Biochemist: The target is a BLUF domain-containing protein from Pedobacter.

Target sequence: MYYLIYFAYESSPFTPTGLEELLVQARDKNAKYNVTGKLLYVEGTFIQLLEGDKEAVKHIFSSIEKDKRIIALKVVIEGPAKTRYFPDWSMAYEKISLADINQMEQCEHPGVKEYLKNATPFRLIKLIANNPLL

Starting minibinder sequence: SSGLSPEVRARQLRRAERLKSLPPPDENREPTEEQKEQAARILGEGEPSMEAYEEVMEILEQNGFSEKQIDAVIKEALFALSQ

Folding the sequences together gives this model.
């Protein structure tokens, strides 16, 4: 199995309808390729975990790279995995705020962009798993 | 989250319970060169597995390092592996 974690910014502010359309399209495509994972939307930023067969994850990711609704895409980490974190979800979804991140990490961050510039694989894995303090 | 697999959730809960039994991290104590080398060895060359990241995190947590210190060890190891 394979995983990939990336972040990207919205090209322009999503409307609620526009975001719903993106979610439906992504879930449909992920399901066709047996790709699972989770998408976080954080104040105009996307953070996503993709899981599945390596070729399938790379295929889905290539379509994300071509999506003009997002910009400044950065792969944070990718690699092999033995298990899926979200085996039952073509795309789990959560909308959170910087305040939610601050509470989870018990630390004040000046903004989402600054948070992502300093984010490690460790931090993003924890954020995606929604593991504030177990 | 509700979507997280039961096995992953159970693993994270056991890790959290273990951490509660440890003293608070002392950030004045730095990881040794041996601990940094072990982390790099576990992460390996190329793209580390998800399980490799989890193993490094658990070892360093068990040795009393803070999340900030663990972040730094991982960053250093990834940089060294890319050279």
């Amino acid at each position: 199995m394979y995983y990939l974690i990336y972040f990207a910014y919205e090209s322009s502010p999503f409307t609620p309808t526009g975001l719903e359309e993106l979610l439906v399209q992504a879930r449909d495509k992920n399901a066709k390729y047996n790709v699972t994972g989770k998408l976080l939307y954080v104040e105009g930023t996307f953070i996503q975990l993709l899981e599945g067969d390596k070729e399938a994850v790379k295929h889905i990711f290539s379509s994300i790279e071509k999506d003009k609704r997002i910009i400044a895409l950065k792969v944070v980490i990718e690699g092999p995995a033995k298990t899926r974190y979200f085996p039952d979800w073509s795309m789990a979804y959560e909308k959170i705020s910087l305040a939610d991140i601050n509470q989870m990490e018990q630390c004040e961050h000046p903004g989402v962009k600054e948070y992502l510039k300093n984010a490690t694989p460790f931090r993003l894995i924890k954020l995606i798993a929604n593991n504030p303090l177990l | 989250s509700s979507g997280l697999s039961p096995e992953v959730r159970a693993r994270q809960l056991r890790r959290a319970e273990r951490l509660k039994s440890l003293p608070p991290p002392d950030e004045n104590r730095e990881p040794t060169e041996e601990q940094k080398e072990q982390a790099a060895r576990i992460l390996g060359e190329g793209e580390p597995s998800m399980e490799a990241y989890e193993e490094v995190m658990e070892i360093l947590e068990q040795n009393g390092f803070s999340e900030k210190q663990i972040d730094a060890v991982i960053k250093e190891a990834l940089f060294a592996l890319s050279q």

All structures and outcomes here are computed predictions, not measurements.

With aspartate in place of the binder's Glu51, where does predicted binding stand relative to the start?

Structural biologist: Behind, so the starting design remains the current lead. Glu51, in helix 3, rests against target Ala81 and Lys82 and hydrogen-bonds to the Lys82 backbone. Aspartate keeps only the packing against Lys82, probably because it is one carbon shorter.

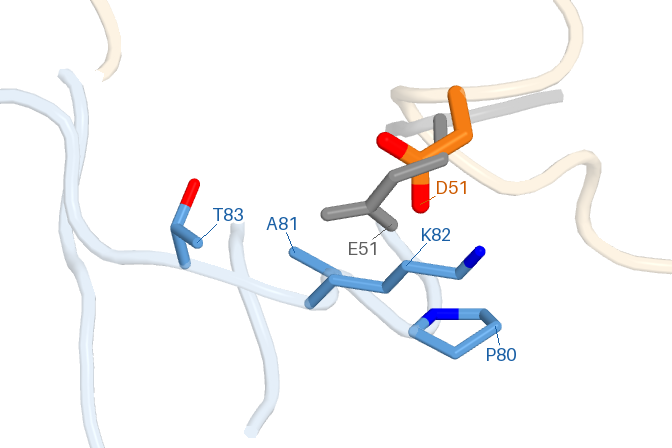
Aspartate (orange) in place of binder Glu51 (gray), with target Pro80, Ala81, Lys82 and Thr83 (blue). Only one of the repeated predictions is pictured each time, with dashes for its possible hydrogen bonds; only those that persist from model to model count as bonds in the text.

Biochemist: Does the mutant with glutamate in place of Ala10, aspartate in place of Glu37 and valine in place of Met50 gain affinity?

Structural biologist: No, predicted affinity falls. Binder positions 10 and 37 make no lasting target contact. In helix 3, Val50 still meets target Tyr3 and Tyr85, but both it and binder Tyr53 lose target Ile125. Valine's short reach is the likeliest cause.

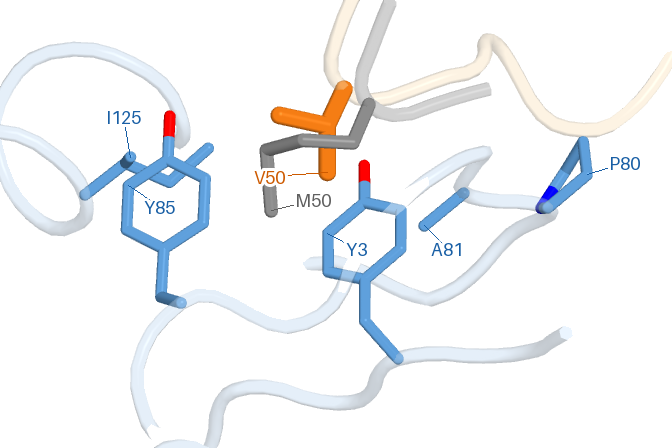
Valine in place of binder Met50, with target Tyr3, Tyr85 and Ile125.

Biochemist: How would you classify binding with methionine in place of Gln12: increased, decreased or unchanged?

Structural biologist: Increased in the prediction, making this the current lead. This helix 1 position trades target Leu134 for Tyr85 and Ala129, plausible partners for a flexible nonpolar chain. Binder Glu54 also settles against Tyr85, and binder Glu51 gains a hydrogen bond to the target's Thr83 backbone.

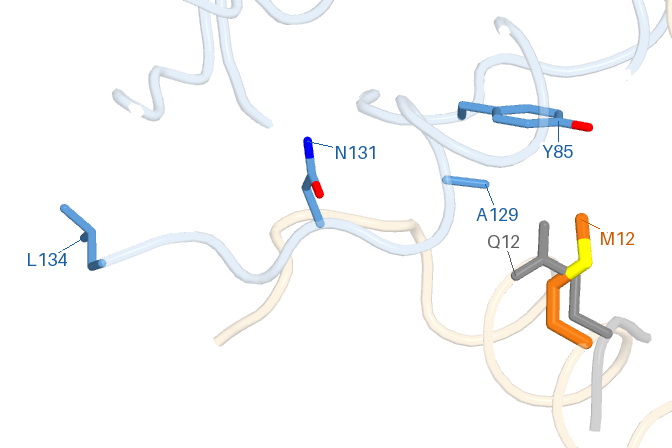
Methionine in place of binder Gln12, with target Tyr85, Ala129 and Leu134.

Biochemist: How would glutamine in place of Met12, lysine in place of Ala16 and phenylalanine in place of Tyr53 change the interaction?

Structural biologist: They are predicted to strengthen it, and all three carry forward. The restored Gln12 only grazes the target, while Lys16 reaches target Leu134, which alanine did not. In helix 3, Phe53 keeps tyrosine's contacts with target Ile77, Pro121 and Ile125. That nonpolar patch may prefer a ring without a hydroxyl, but no single swap can take the credit.

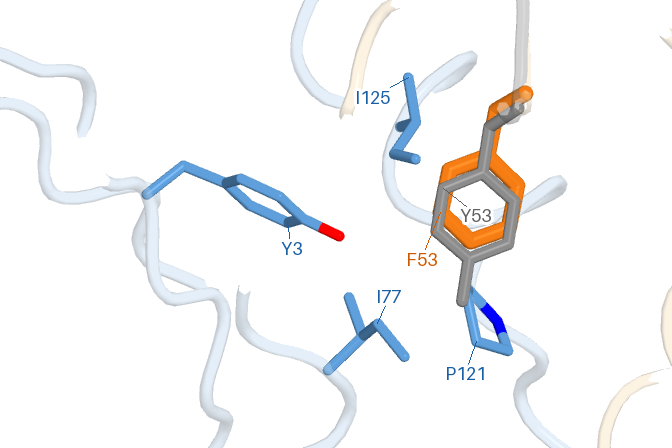
Phenylalanine in place of binder Tyr53, with target Ile77, Pro121 and Ile125.

Biochemist: Where does a mutant with tyrosine in place of Pro48, glycine in place of Met57 and isoleucine in place of Val73 stand?

Structural biologist: About level with the current lead in predicted binding, so it is set aside. In the binder's loop, Tyr48 keeps proline's contact with target Ile77 and backbone hydrogen bond to target Tyr3. Gly57 nearly loses target Phe122, and position 73 stays off the interface. Binder Glu67 gains a salt bridge to target Arg123, perhaps compensating.

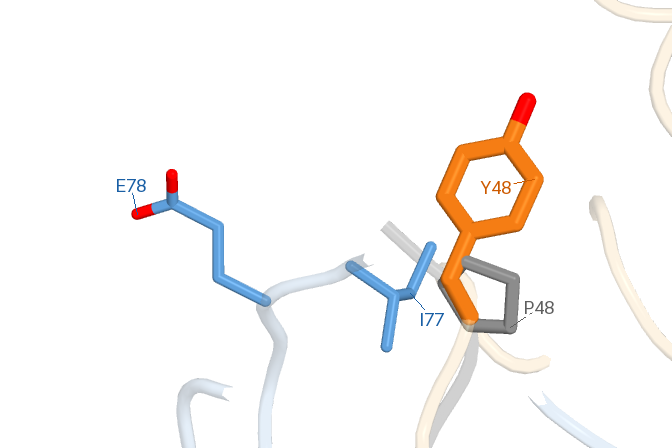
Tyrosine in place of binder Pro48, with target Ile77 and Glu78.

Biochemist: Do tryptophan in place of Gly3, isoleucine in place of Asp71 and tyrosine in place of Leu78 raise affinity?

Structural biologist: No, computed affinity drops sharply. Trp3 spreads over target Phe86, Trp89 and their neighbors, and Tyr78 adds a hydrogen bond to the target's Val76 backbone. But Ile71, in helix 4, gives up aspartate's hydrogen bond to target Thr120 and salt bridge to Arg123. That loss may outweigh the added contact, though either larger ring could also be costly.

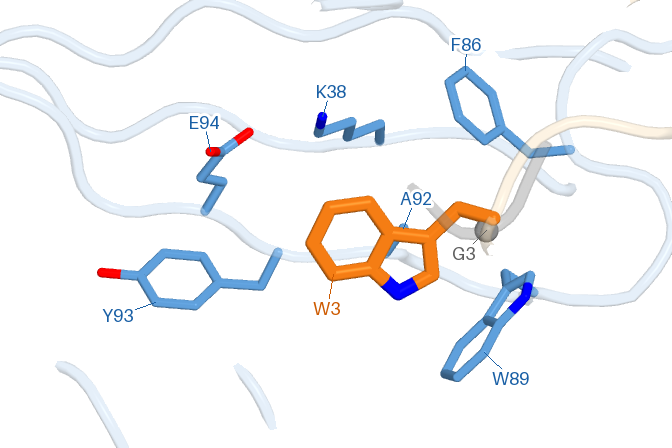
Tryptophan in place of binder Gly3, with target Lys38, Phe86, Trp89 and Ala92.

Biochemist: Is binding increased, decreased or unchanged with aspartate in place of Gly3, tyrosine in place of Pro48 and glutamate in place of Met57?

Structural biologist: Increased, as modelled, and this mutant becomes the current lead. Where glycine only brushed the surface, Asp3 lies against target Phe86, Trp89 and Ala92 and pairs with Lys38. Glu57 keeps target Phe122 and adds a salt bridge to Lys126. Tyr48 repeats proline's contacts, so the acidic swaps seem the likelier contributors, though neither is isolated.

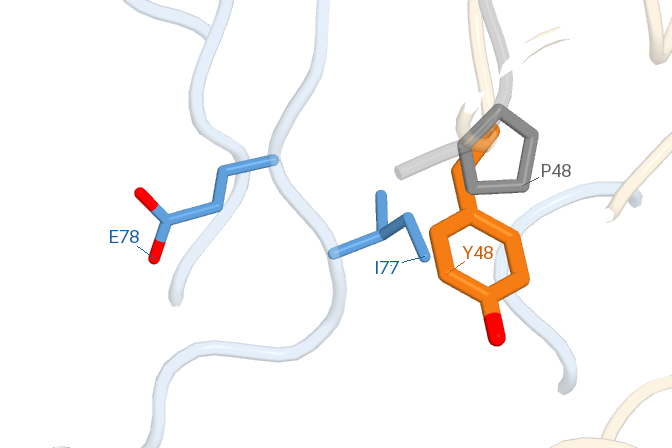
Tyrosine in place of binder Pro48, beside target Ile77 and Glu78.

Biochemist: What would phenylalanine in place of Tyr48 do to the interaction?

Structural biologist: Little change is predicted, so tyrosine stays. Either ring touches target Ile77, and the hydrogen bond to target Tyr3 comes from the binder's backbone, so the hydroxyl appears dispensable.

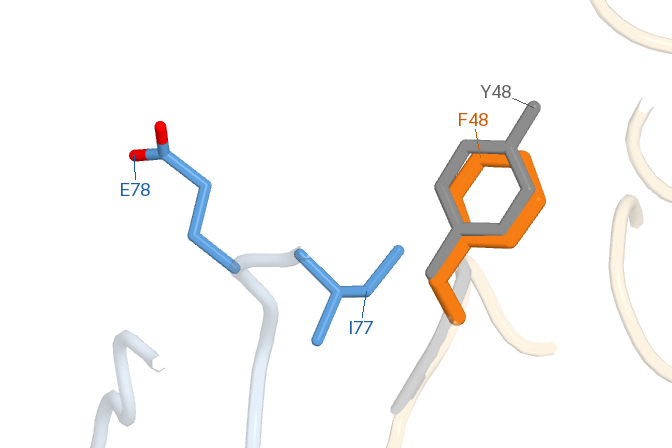
Phenylalanine in place of binder Tyr48, with target Ile77 and Glu78.

Biochemist: Where do valine in place of Arg15, tyrosine in place of Glu51 and aspartate in place of Glu67 leave the binder?

Structural biologist: Behind the current lead in predicted binding. Val15 removes a positive charge near target Lys126, but Tyr51 loses target Ala81 and the hydrogen bond to the Lys82 backbone. In helix 4, Asp67 gains hydrogen bonds to target Leu134 while surrendering the Arg123 salt bridge. The losses apparently outweigh the gains.

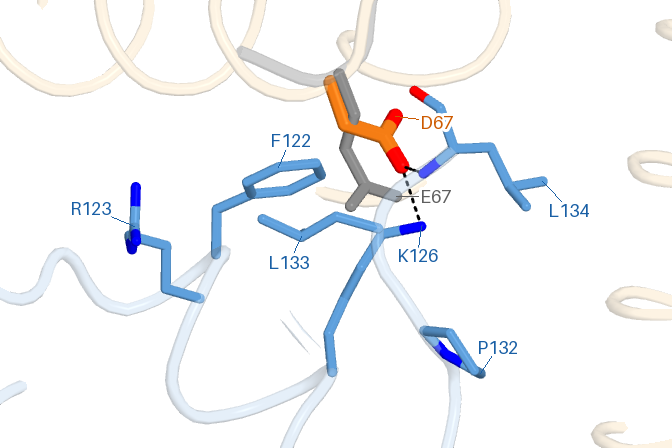
Aspartate in place of binder Glu67, with target Phe122, Arg123, Lys126 and Leu134.

Biochemist: Is there an affinity gain from alanine in place of Ser1, tryptophan in place of Tyr48 and isoleucine in place of Met50?

Structural biologist: No, affinity is expected to decline. Ala1 lets go of target Asn130, while Trp48 adds a hydrogen bond to the target's Glu78 backbone. Ile50 loses target Leu49, Ala81 and the backbone hydrogen bond with Pro80. As with valine, branching close to the backbone may fit poorly here.

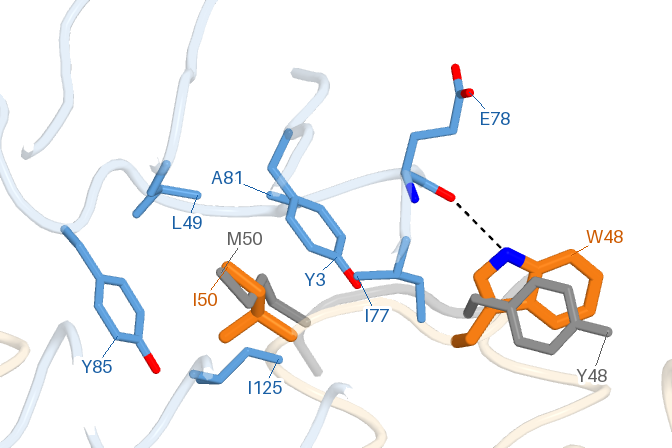
Isoleucine in place of binder Met50 and tryptophan in place of Tyr48, with target Tyr3, Leu49, Glu78 and Ala81.

Biochemist: How would you classify binding with isoleucine in place of Arg11, asparagine in place of Glu57 and aspartate in place of Glu67?

Structural biologist: Decreased, by prediction. Binder Arg11 has little contact to lose. Neutral Asn57 still touches target Phe122 but cannot form the salt bridge to Lys126, and Asp67 retains only its own bridge to that lysine. A looser hold on this basic target helix is a plausible explanation.

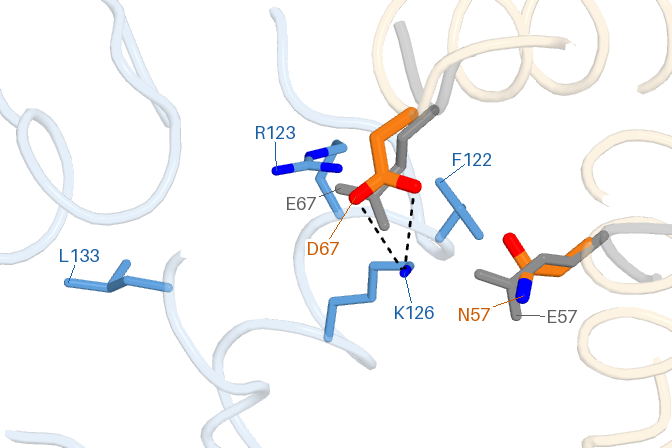
Aspartate in place of binder Glu67 and asparagine in place of Glu57, with target Phe122, Arg123 and Lys126.

Biochemist: How would asparagine in place of Asp3, aspartate in place of Glu47 and asparagine in place of Tyr48 affect the interaction?

Structural biologist: They leave its computed strength about the same, and are not kept. Asn3 preserves the packing against target Phe86, Trp89 and Ala92 without the Lys38 salt bridge, suggesting that the charge is not essential. Binder loop positions 47 and 48 keep their contacts.

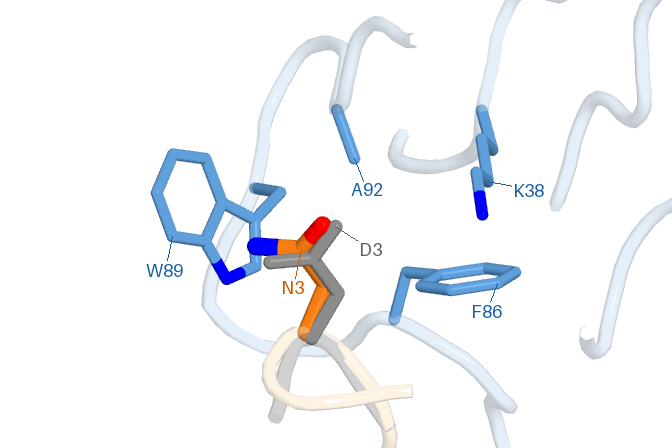
Asparagine in place of binder Asp3, with target Lys38, Phe86, Trp89 and Ala92.

Biochemist: How does serine in place of Leu4 compare with the current lead?

Structural biologist: It falls behind in modelled binding. Leu4, in the binder's opening loop, nestles against target Tyr85, Phe86 and Ala129, while small, polar serine reaches only Phe86. Binder Asp3 gains a backbone hydrogen bond to target Trp89, but that apparently cannot replace the hydrophobic packing.

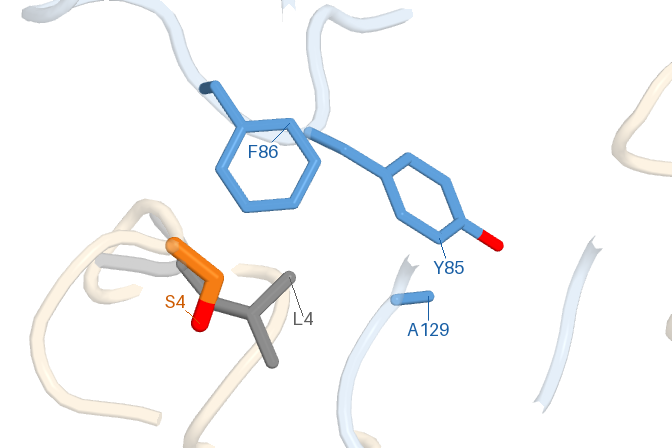
Serine in place of binder Leu4, with target Tyr85, Phe86 and Ala129.

Biochemist: Does affinity improve with methionine in place of Gln12, leucine in place of Lys16 and aspartate in place of Glu67?

Structural biologist: No, predicted affinity is about unchanged, and the current lead stands. Met12 exchanges target Asn131 for Tyr85, Ala129 and Pro132, while position 16 only skims the target either way. Asp67 keeps just its salt bridge to target Lys126. Methionine's packing may offset that loss, or the shorter acid may cost little.

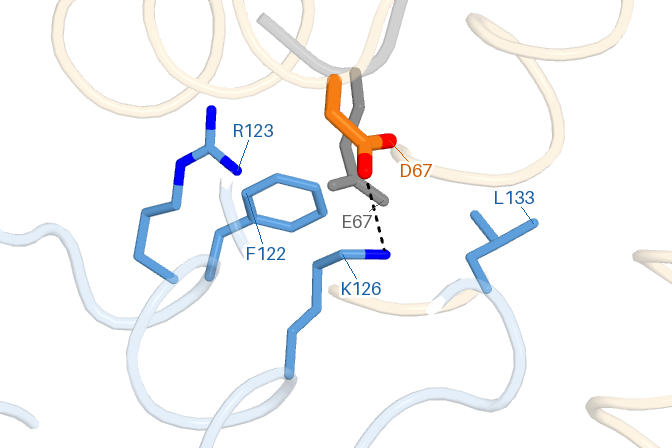
Aspartate in place of binder Glu67, with target Phe122, Arg123, Lys126 and Leu133.

Biochemist: Classify the effect on binding of asparagine in place of Arg15, alanine in place of Glu67 and aspartate in place of Ile74.

Structural biologist: A large predicted decrease. No reliable arrangement of the complex emerges, so the new contacts are unknown. Chemically, alanine cannot make Glu67's salt bridges to target Arg123 and Lys126, and aspartate puts a charge where Ile74, in helix 4, covered target Phe122. Either could contribute.

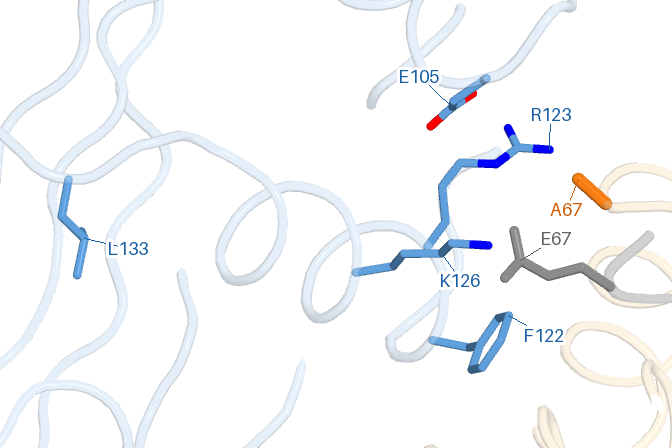
Alanine in place of binder Glu67, with target Phe122, Arg123 and Lys126.

Biochemist: What would valine in place of Asp3, glutamate in place of Arg15 and leucine in place of Met50 do to the interaction?

Structural biologist: They are expected to weaken it greatly. Glu15 pairs with target Lys126 and Leu50 keeps most of methionine's contacts, missing target Leu49, but the binder shifts. Val3 has no stable contact, and binder Leu4 leaves target Tyr85, Phe86 and Ala129. Displacing that loop may be the main cost, though which swap drives it is unclear.

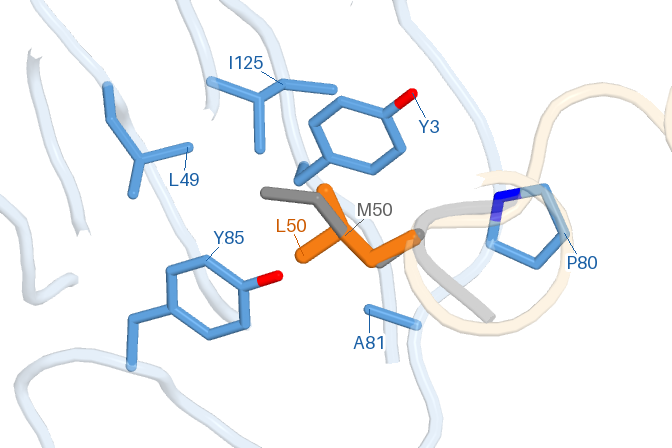
Leucine in place of binder Met50, with target Tyr3, Leu49, Tyr85 and Ile125.

Biochemist: Where does tyrosine in place of Glu51 stand on its own?

Structural biologist: Behind the current lead in computed binding. The ring hardly reaches target Tyr85 and loses glutamate's hold on Ala81 and Lys82. Neighboring binder Met50 also loses its backbone hydrogen bond with target Pro80. Together with the aspartate result, this suggests that the site prefers an acid of glutamate's length.

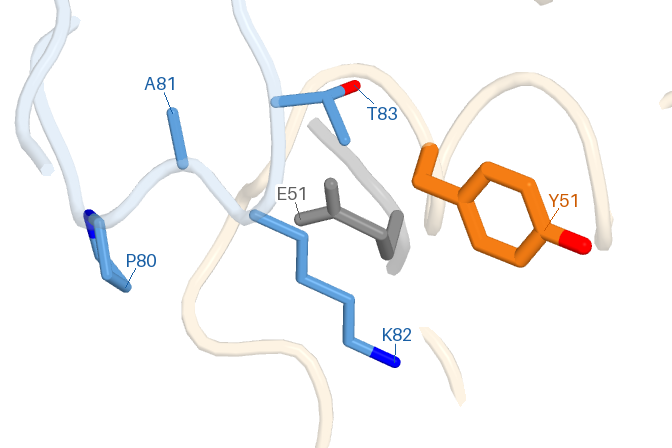
Tyrosine in place of binder Glu51, with target Pro80, Ala81 and Lys82.

Biochemist: Do tryptophan in place of Glu7, aspartate in place of Glu51 and glutamine in place of Glu67 add affinity?

Structural biologist: No, predicted affinity is far lower. Position 7, in helix 1, touches target Thr83 either way. Asp51 again loses the hydrogen bond to the target's Lys82 backbone, and neutral Gln67 forfeits the salt bridges to target Arg123 and Lys126 along with most of its packing. Weakening both sites may explain the size of the drop.

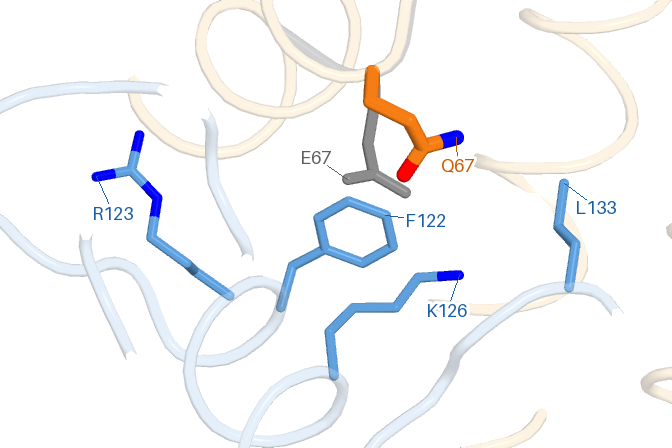
Glutamine in place of binder Glu67, with target Phe122, Arg123, Lys126 and Leu133.

Biochemist: Which design comes out best overall?

Structural biologist: The current lead, which is predicted to bind far better than the start, with a confidently modelled interface. It carries aspartate in place of Gly3, lysine in place of Ala16, tyrosine in place of Pro48, phenylalanine in place of Tyr53 and glutamate in place of Met57.

Final sequence: SSDLSPEVRARQLRRKERLKSLPPPDENREPTEEQKEQAARILGEGEYSMEAFEEVEEILEQNGFSEKQIDAVIKEALFALSQ

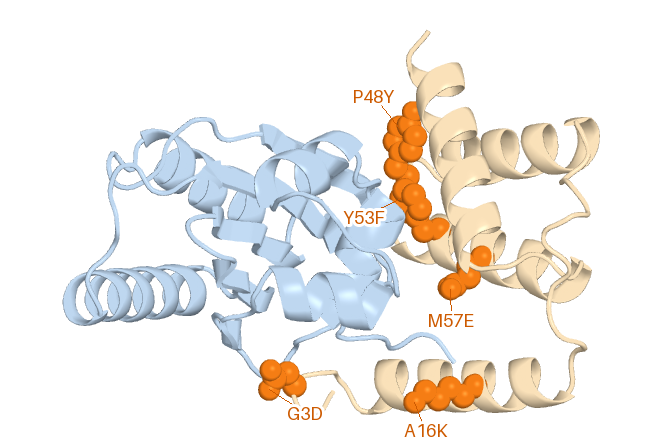
The final complex, with the target pale blue, the binder pale orange and side chains that differ from the start as orange spheres.

Biochemist: So what does this target want from a binder?

Structural biologist: The predictions favor nonpolar packing flanked by acids. Binder Leu4 covers target Tyr85, Phe86 and Ala129, while the long, unbranched Met50 reaches target Tyr3, Leu49 and Ile125. Binder Phe53 lies against target Ile77 and Pro121, and binder Ile74 against target Phe122.

Among the acids, they favor binder Glu51 against the target's Lys82 backbone, and binder Glu57, Glu67 and Asp71 facing target Thr120, Arg123 and Lys126. Binder position 48 tolerates varied side chains, and position 3 appears to accept aspartate or asparagine.

Single swaps argue against a small polar residue at binder position 4, and against a shorter acid or an aromatic ring at 51. Less directly, the combined mutants argue against branched side chains at 50, a charge at 74, and removing the acids at 57, 67 or 71.